User: My target is Cx9C motif-containing protein 4, mitochondrial, from Exobasidiomycetes.

Target sequence: MPSDNLDGDSPCHPHACAIQSCMQKTWDQDKCQALIDDLHRCCARFYIKKPGAATESCPLESVVRKRLKGMNEDGLLKDMEKNAK

Starting minibinder, 94 residues: RLRREELREAYTELFRLIQEAIQNNGLDDDDDEAEDTLADFAVIFRVNFSEIDSESDKENKAKLLRQRKDKFEKYVDNPDLIEAIDRVIRLLEE

Predicted structure:
Amino acid sequence: MPSDNLDGDSPCHPHACAIQSCMQKTWDQDKCQALIDDLHRCCARFYIKKPGAATESCPLESVVRKRLKGMNEDGLLKDMEKNAK
Amino acid sequence: RLRREELREAYTELFRLIQEAIQNNGLDDDDDEAEDTLADFAVIFRVNFSEIDSESDKENKAKLLRQRKDKFEKYVDNPDLIEAIDRVIRLLEE
């Protein structure tokens, strides 16, 4: 399982690498869906820990929130809402 | 005309249109599946379309884009996005 590296120089980068590796083997986004979901969860944890920050491996915070709704991640959404004000 | 530079410009425009489509659709609950599809593809695009690759990678990228185009046409009414996808496919296949 990829590391989050939230305190490192490249938060969530191992999750991005896992997706890249999966896509290079399969070239099928549906087969890599679980890894894509894991990246969004990592990015949610990143934005919870560092509100207003950015990292190259993560979509914009608003995109991550929208995606978490579709994934039924109510707990992470509540935590993000506490920081978003 | 430099094919790599032209392809890089097409990638940049397609990525911009994907992000714009996600932002513009954020208030309409009827399009949740389209938004999820766009958001997930933006991740894939950023990670996999950053450099010029072998002929095999170009073929695979074009195939992926056709698959995503079919889904986007079904759930997203955005002709500019579709044109940008088609342009990238043509550049990959030329």
């Amino acid at each position: 399982m990829p590391s989050d590296n939230l305190d490192g120089d490249s938060p969530c980068h191992p999750h991005a690498c896992a997706i890249q590796s999966c896509m290079q083997k399969t070239w099928d986004q549906d087969k890599c869906q679980a890894l894509i979901d894991d990246l969004h969860r990592c990015c949610a944890r990143f934005y919870i820990k560092k509100p207003g920050a950015a990292t190259e491996s993560c979509p914009l915070e608003s995109v991550v929130r929208k995606r978490l709704k579709g994934m039924n991640e109510d707990g992470l959404l509540k935590d993000m809402e506490k920081n978003a004000k | 005309r430099l094919r790599r530079e032209e392809l890089r410009e097409a990638y940049t425009e397609l990525f911009r249109l994907i992000q714009e489509a996600i932002q513009n659709n954020g208030l309409d609950d009827d399009d949740d599946e389209a938004e999820d599809t766009l958001a997930d593809f933006a991740v894939i695009f950023r990670v996999n379309f950053s450099e010029i690759d072998s002929e095999s990678d170009k073929e695979n990228k074009a195939k992926l884009l056709r698959q995503r185009k079919d889904k986007f046409e079904k759930y997203v009414d955005n002709p500019d996005l579709i044109e940008a996808i088609d342009r990238v496919i043509r550049l990959l296949e030329e």

How does the binder sit?

Advisor: All structures and binding effects here are computed from modelled interfaces, not measured. Binder helix 2 lays V43 against target L39, I44 against target M23, Q29 and I36, and V47 against target Q20. Its D36 and D40 form salt bridges with target R67. Helix 3 reaches target M23, W27, Q29 and D30, while I22 in helix 1 meets target V63.

User: Would it bind better or worse after F41Y/N48Q?

Advisor: Worse, by prediction. In helix 2, F41 only grazes target Q29, and N48 rests on target M23. The mutations add a hydroxyl and lengthen an amide side chain, but the design has no reliable placement to show which matters.

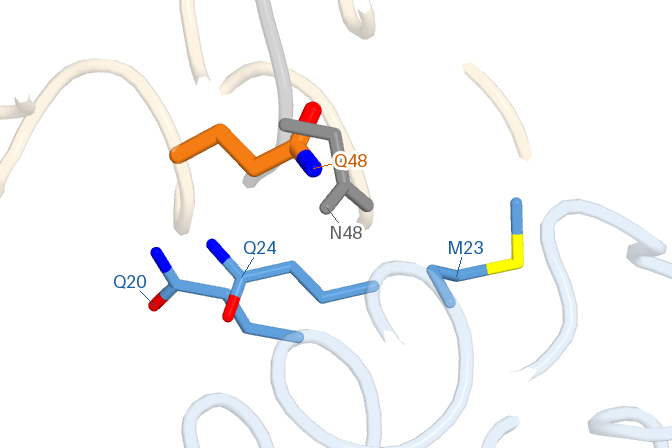
N48Q near target Q20, M23 and Q24, with the old side chain gray, the new one orange and target residues blue. Each close-up shows one of several predicted models, with close polar atoms joined by dashes; the text goes by what most predictions agree on, which may be fewer bonds.

User: Does D40H/N48S reduce binding?

Advisor: Yes, predicted binding falls sharply. Binder D40 hydrogen-bonds to target Q33 and touches target I36, besides pairing with target R67. Histidine gives up the negative charge, and serine at 48 may fall short of target M23. Either could contribute.

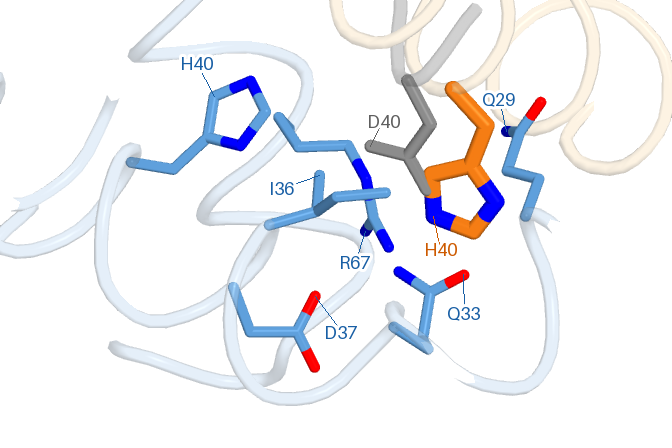
D40H, overlaid on the parent pose, near target Q33, I36 and R67.

User: Tell me whether I22Y/D40W improves affinity.

Advisor: No, modelled affinity drops a long way. Large rings replace both the branched side chain on target V63 and an acid facing target R67. Crowding and lost charge pairing are plausible, though the new arrangement is uncertain.

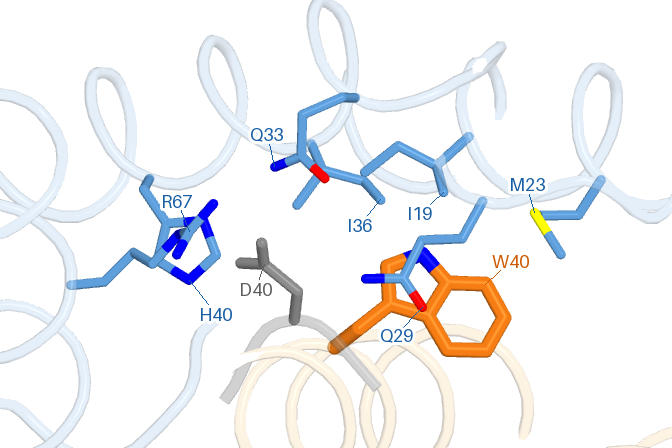
D40W with target Q33, I36, H40 and R67.

User: With I22S/N60P, is binding tightened or loosened?

Advisor: Loosened, the prediction suggests. Serine offers target V63 less nonpolar surface. Binder N60 leans on target W27, and proline there could distort helix 3.

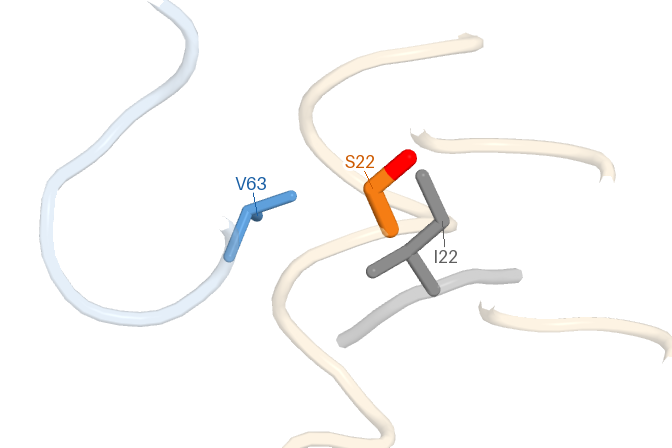
I22S beside target V63.

User: Is binding better or worse after D40S/K61Q?

Advisor: Much worse, as computed. Serine cannot form a salt bridge with target R67, and glutamine replaces the helix 3 lysine lying against target W27. Losing the acid at 40 is a recurring suspect, though always alongside another mutation.

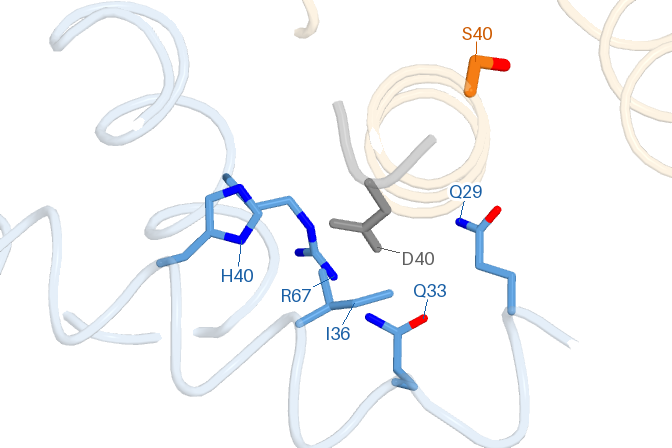
D40S, superimposed on the parent pose, near target Q33, I36 and R67.

User: Does F41L/V47A/L64Q weaken binding?

Advisor: Yes, it is expected to weaken greatly. Alanine trims the side chain on target Q20, glutamine puts a polar group where binder L64 meets target M23, and position 41 loses its ring. Poorer hydrophobic packing is a reasonable guess.

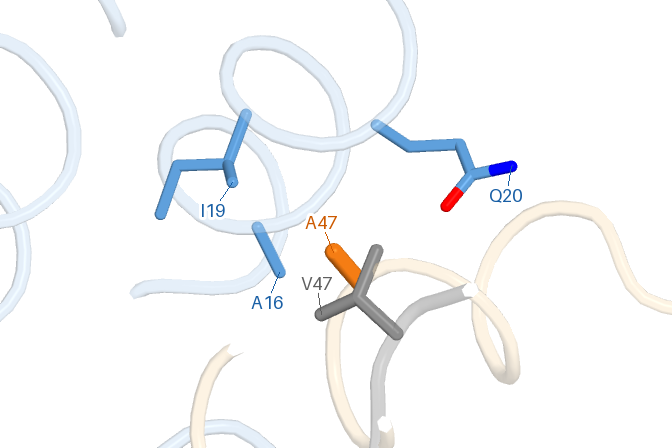
V47A with target A16, I19 and Q20.

User: Does A39Y/I44M/K71E improve affinity?

Advisor: No, predicted affinity drops. Binder A39 just brushes target V63 and R67, where tyrosine may not fit. Methionine lengthens the side chain at 44, and K71E in helix 3 puts an acid near target D30. Their effects cannot be separated.

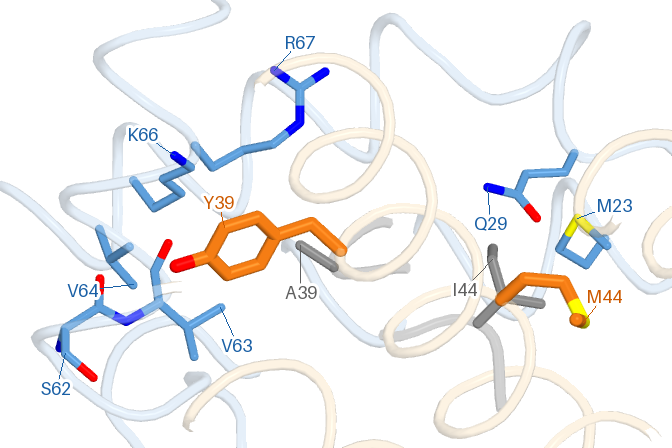
I44M and A39Y, laid over the parent pose, with target M23, Q29, V63 and R67.

User: Does D40E/R68M/K71E tighten or loosen binding?

Advisor: It loosens it in the model. Glutamate keeps the charge at 40 with a longer reach. Methionine cannot reproduce binder R68's salt bridge to target D30, which binder E71 might also repel. The starting design remains the parent sequence.

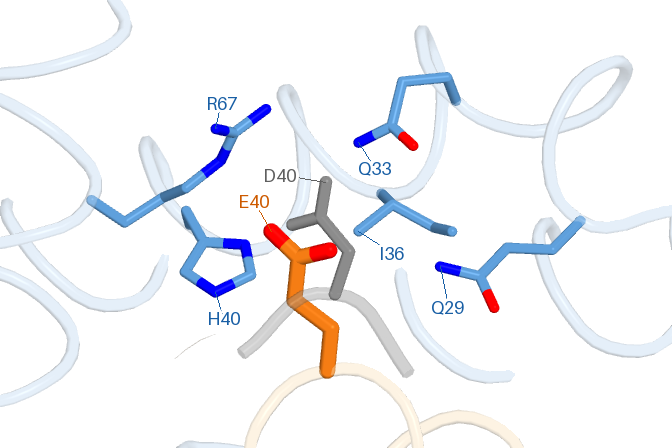
D40E near target Q33, I36 and R67.

User: Would it bind better or worse after Q19R/L64W?

Advisor: Better, by prediction, so this becomes the parent sequence. Where binder L64 touches target M23, W64 also reaches target W27 and hydrogen-bonds to target Q29. Tryptophan's broad ring and NH seem suited to this partly polar patch.

Elsewhere, binder A39 replaces D40 in packing against target R67, and binder R68 gains a hydrogen bond to target Q29. Position 19 in helix 1 makes no lasting contact either way, so W64 is the likelier contributor, though it is not isolated.

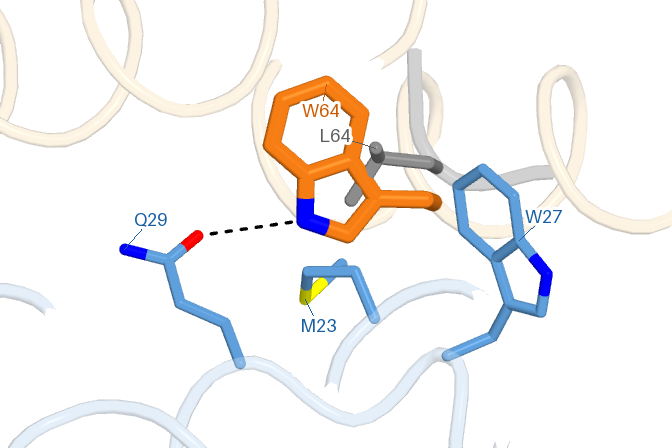
L64W with target M23, W27 and Q29.

User: Does R46H/N60Q reduce binding?

Advisor: Yes, computed binding declines. R46 in helix 2 hydrogen-bonds to the backbone of target loop residue E56, which histidine may be too short to reach. Glutamine at 60 could also disturb the fit against target W27.

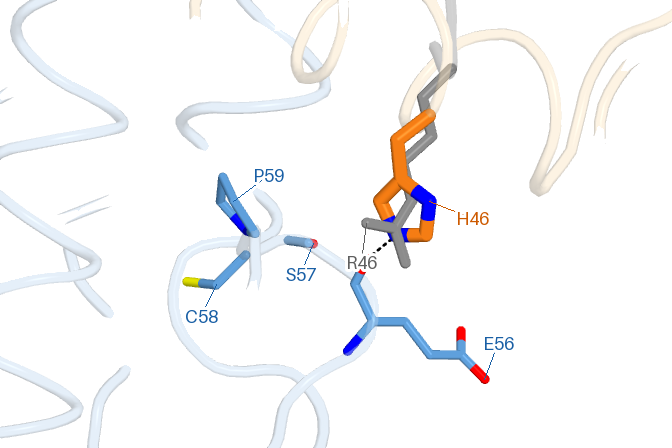
R46H beside target E56, S57, C58 and P59.

User: Tell me whether D36Q/I44Y raises affinity.

Advisor: No, expected affinity falls steeply. Glutamine removes a charge paired with target R67, and tyrosine may be too bulky among target M23, Q29 and I36. Without a dependable model of this complex, both remain guesses.

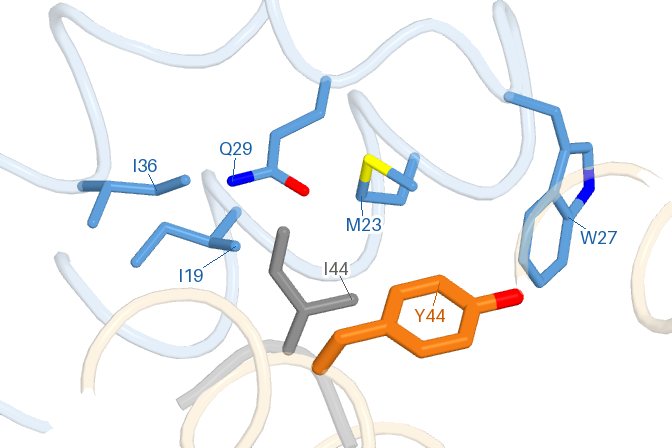
I44Y, overlaid on the parent pose, among target M23, Q29 and I36.

User: With D36E/A39D/V47N, is binding tighter or looser?

Advisor: Seemingly neither, as modelled. Binder E36 keeps the salt bridge to target R67, D39 adds its own and hydrogen-bonds to target H40, and N47 still touches target Q20. However, binder D40 exchanges target Q33 and I36 for a hydrogen bond to target Q29, while binder W64 loses its bond there. Gains and losses may cancel, and the parent sequence stays.

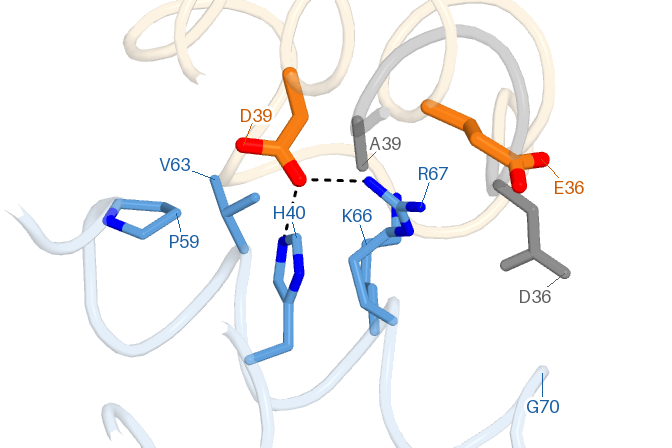
A39D and D36E with target H40, V63 and R67.

User: Is it better or worse with I22L/D36E/D40S?

Advisor: Far worse, the prediction says. Leucine reshapes the side chain on target V63, and serine again removes an acid facing target R67. D36E appears tolerated in the previous design, so suspicion falls more on the others, especially D40S.

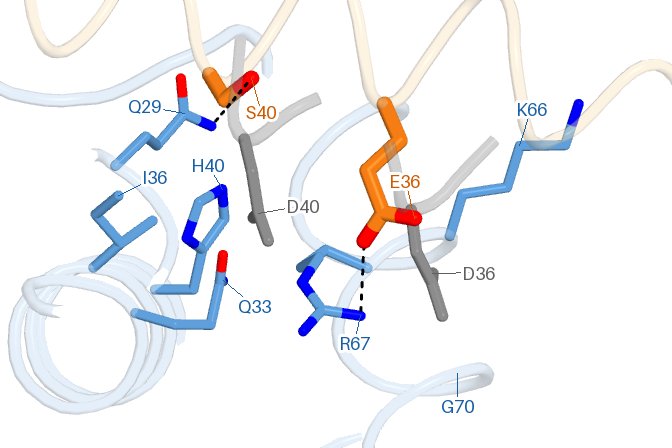
D40S and D36E near target Q33, I36 and R67.

User: Does I44T/F49K reduce binding?

Advisor: No, predicted binding increases, and both mutations join the parent sequence. Threonine is branched like isoleucine but smaller, keeping target M23 and Q29 while releasing I36. Binder V47 now reaches target A16 and I19, and binder D57 meets target W27, although binder I22 leaves target V63 and binder R68 loses its hydrogen bond to target Q29.

A smaller residue may let helix 2 settle differently. Position 49 has no persistent target contact before or after, but could act indirectly.

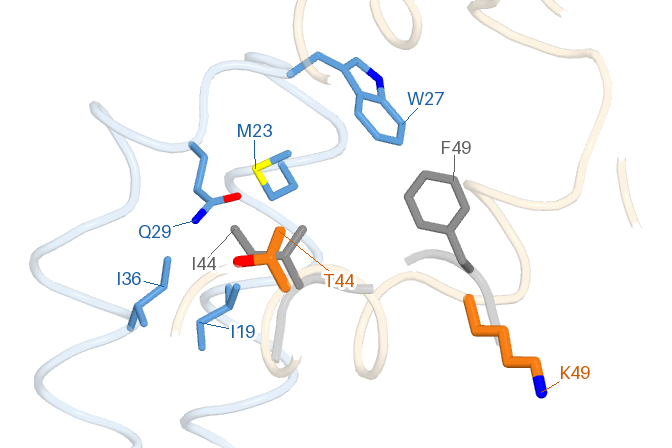
I44T and F49K with target I19, M23, Q29 and I36.

User: Does D36S/K61Y/R68Q improve affinity?

Advisor: Yes, computed affinity improves greatly, making this the parent sequence. Binder S36 still touches target R67, without the salt bridge. Y61 offers target W27 an aromatic ring in place of lysine. Q68 hydrogen-bonds to target Q29 and gives up arginine's pairing with target D30.

Binder I22 also regains target V63, V43 reaches target P59, and N48 shifts from target Q20 to W27. Better packing may outweigh the lost salt bridges, but no single mutation can take the credit.

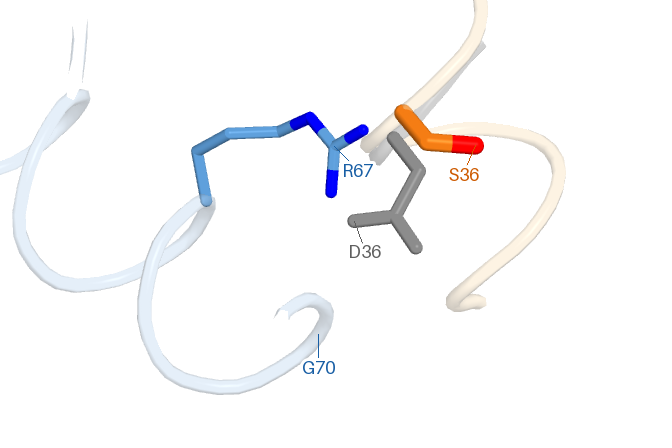
D36S beside target R67 and G70.

User: With F41Y/R46K, is binding tightened or loosened?

Advisor: Greatly loosened, by prediction. The mutated residues' contacts do not explain it: Y41 still skims target Q29, and K46 still bonds to the backbone of target E56. Elsewhere, binder V43 loses target P59 and binder V47 loses target A16 and I19, which may outweigh new contacts at binder D40 and T44.

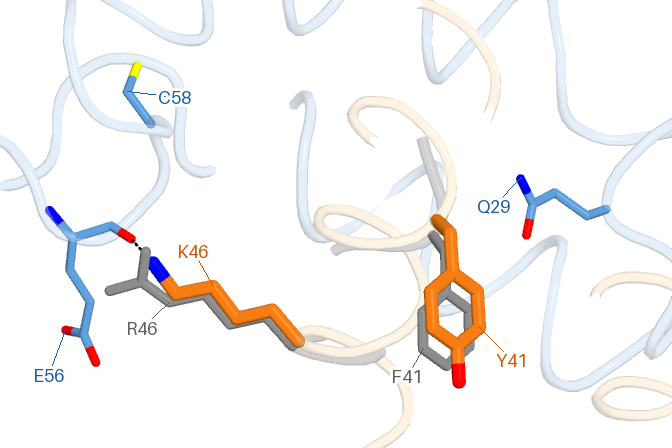
R46K and F41Y with target Q29, E56 and C58.

User: Which design is best overall?

Advisor: The one carrying Q19R/D36S/I44T/F49K/K61Y/L64W/R68Q. It is predicted to bind far better than the start, with a confidently modelled interface.

Its sequence: RLRREELREAYTELFRLIREAIQNNGLDDDDDEAESTLADFAVTFRVNKSEIDSESDKENYAKWLRQQKDKFEKYVDNPDLIEAIDRVIRLLEE

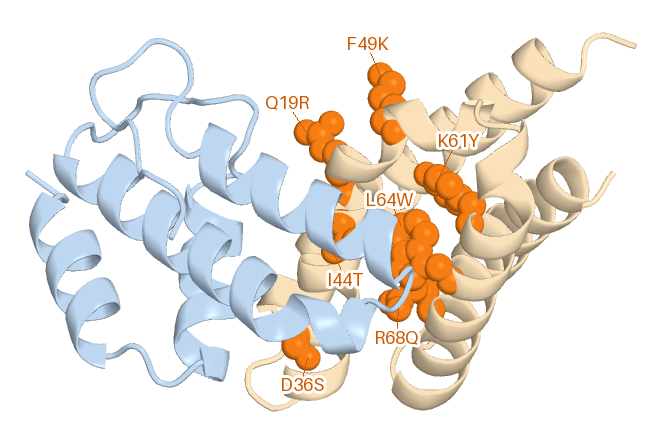
The final complex, with the target pale blue, the binder pale orange and side chains that differ from the start as orange spheres.

User: What does this target want from a binder?

Advisor: The predictions favor an interface carried by helices 2 and 3. On helix 3, they favor aromatic residues at 61 and 64 against target W27, with binder W64 also covering target M23, and binder W64 and Q68 hydrogen-bonding to target Q29.

On helix 2, they favor aspartate at 40 for target Q33 and R67, a compact residue at 44, arginine at 46 toward the backbone of target E56, and valines at 43 and 47 for nonpolar packing. Salt bridges from binder 36 and 68 appear dispensable.

They disfavor designs that remove the acid at 40, enlarge 44, replace binder I22, F41, R46 or N48, or put proline in helix 3. Every design combines mutations, so each of these preferences is an inference.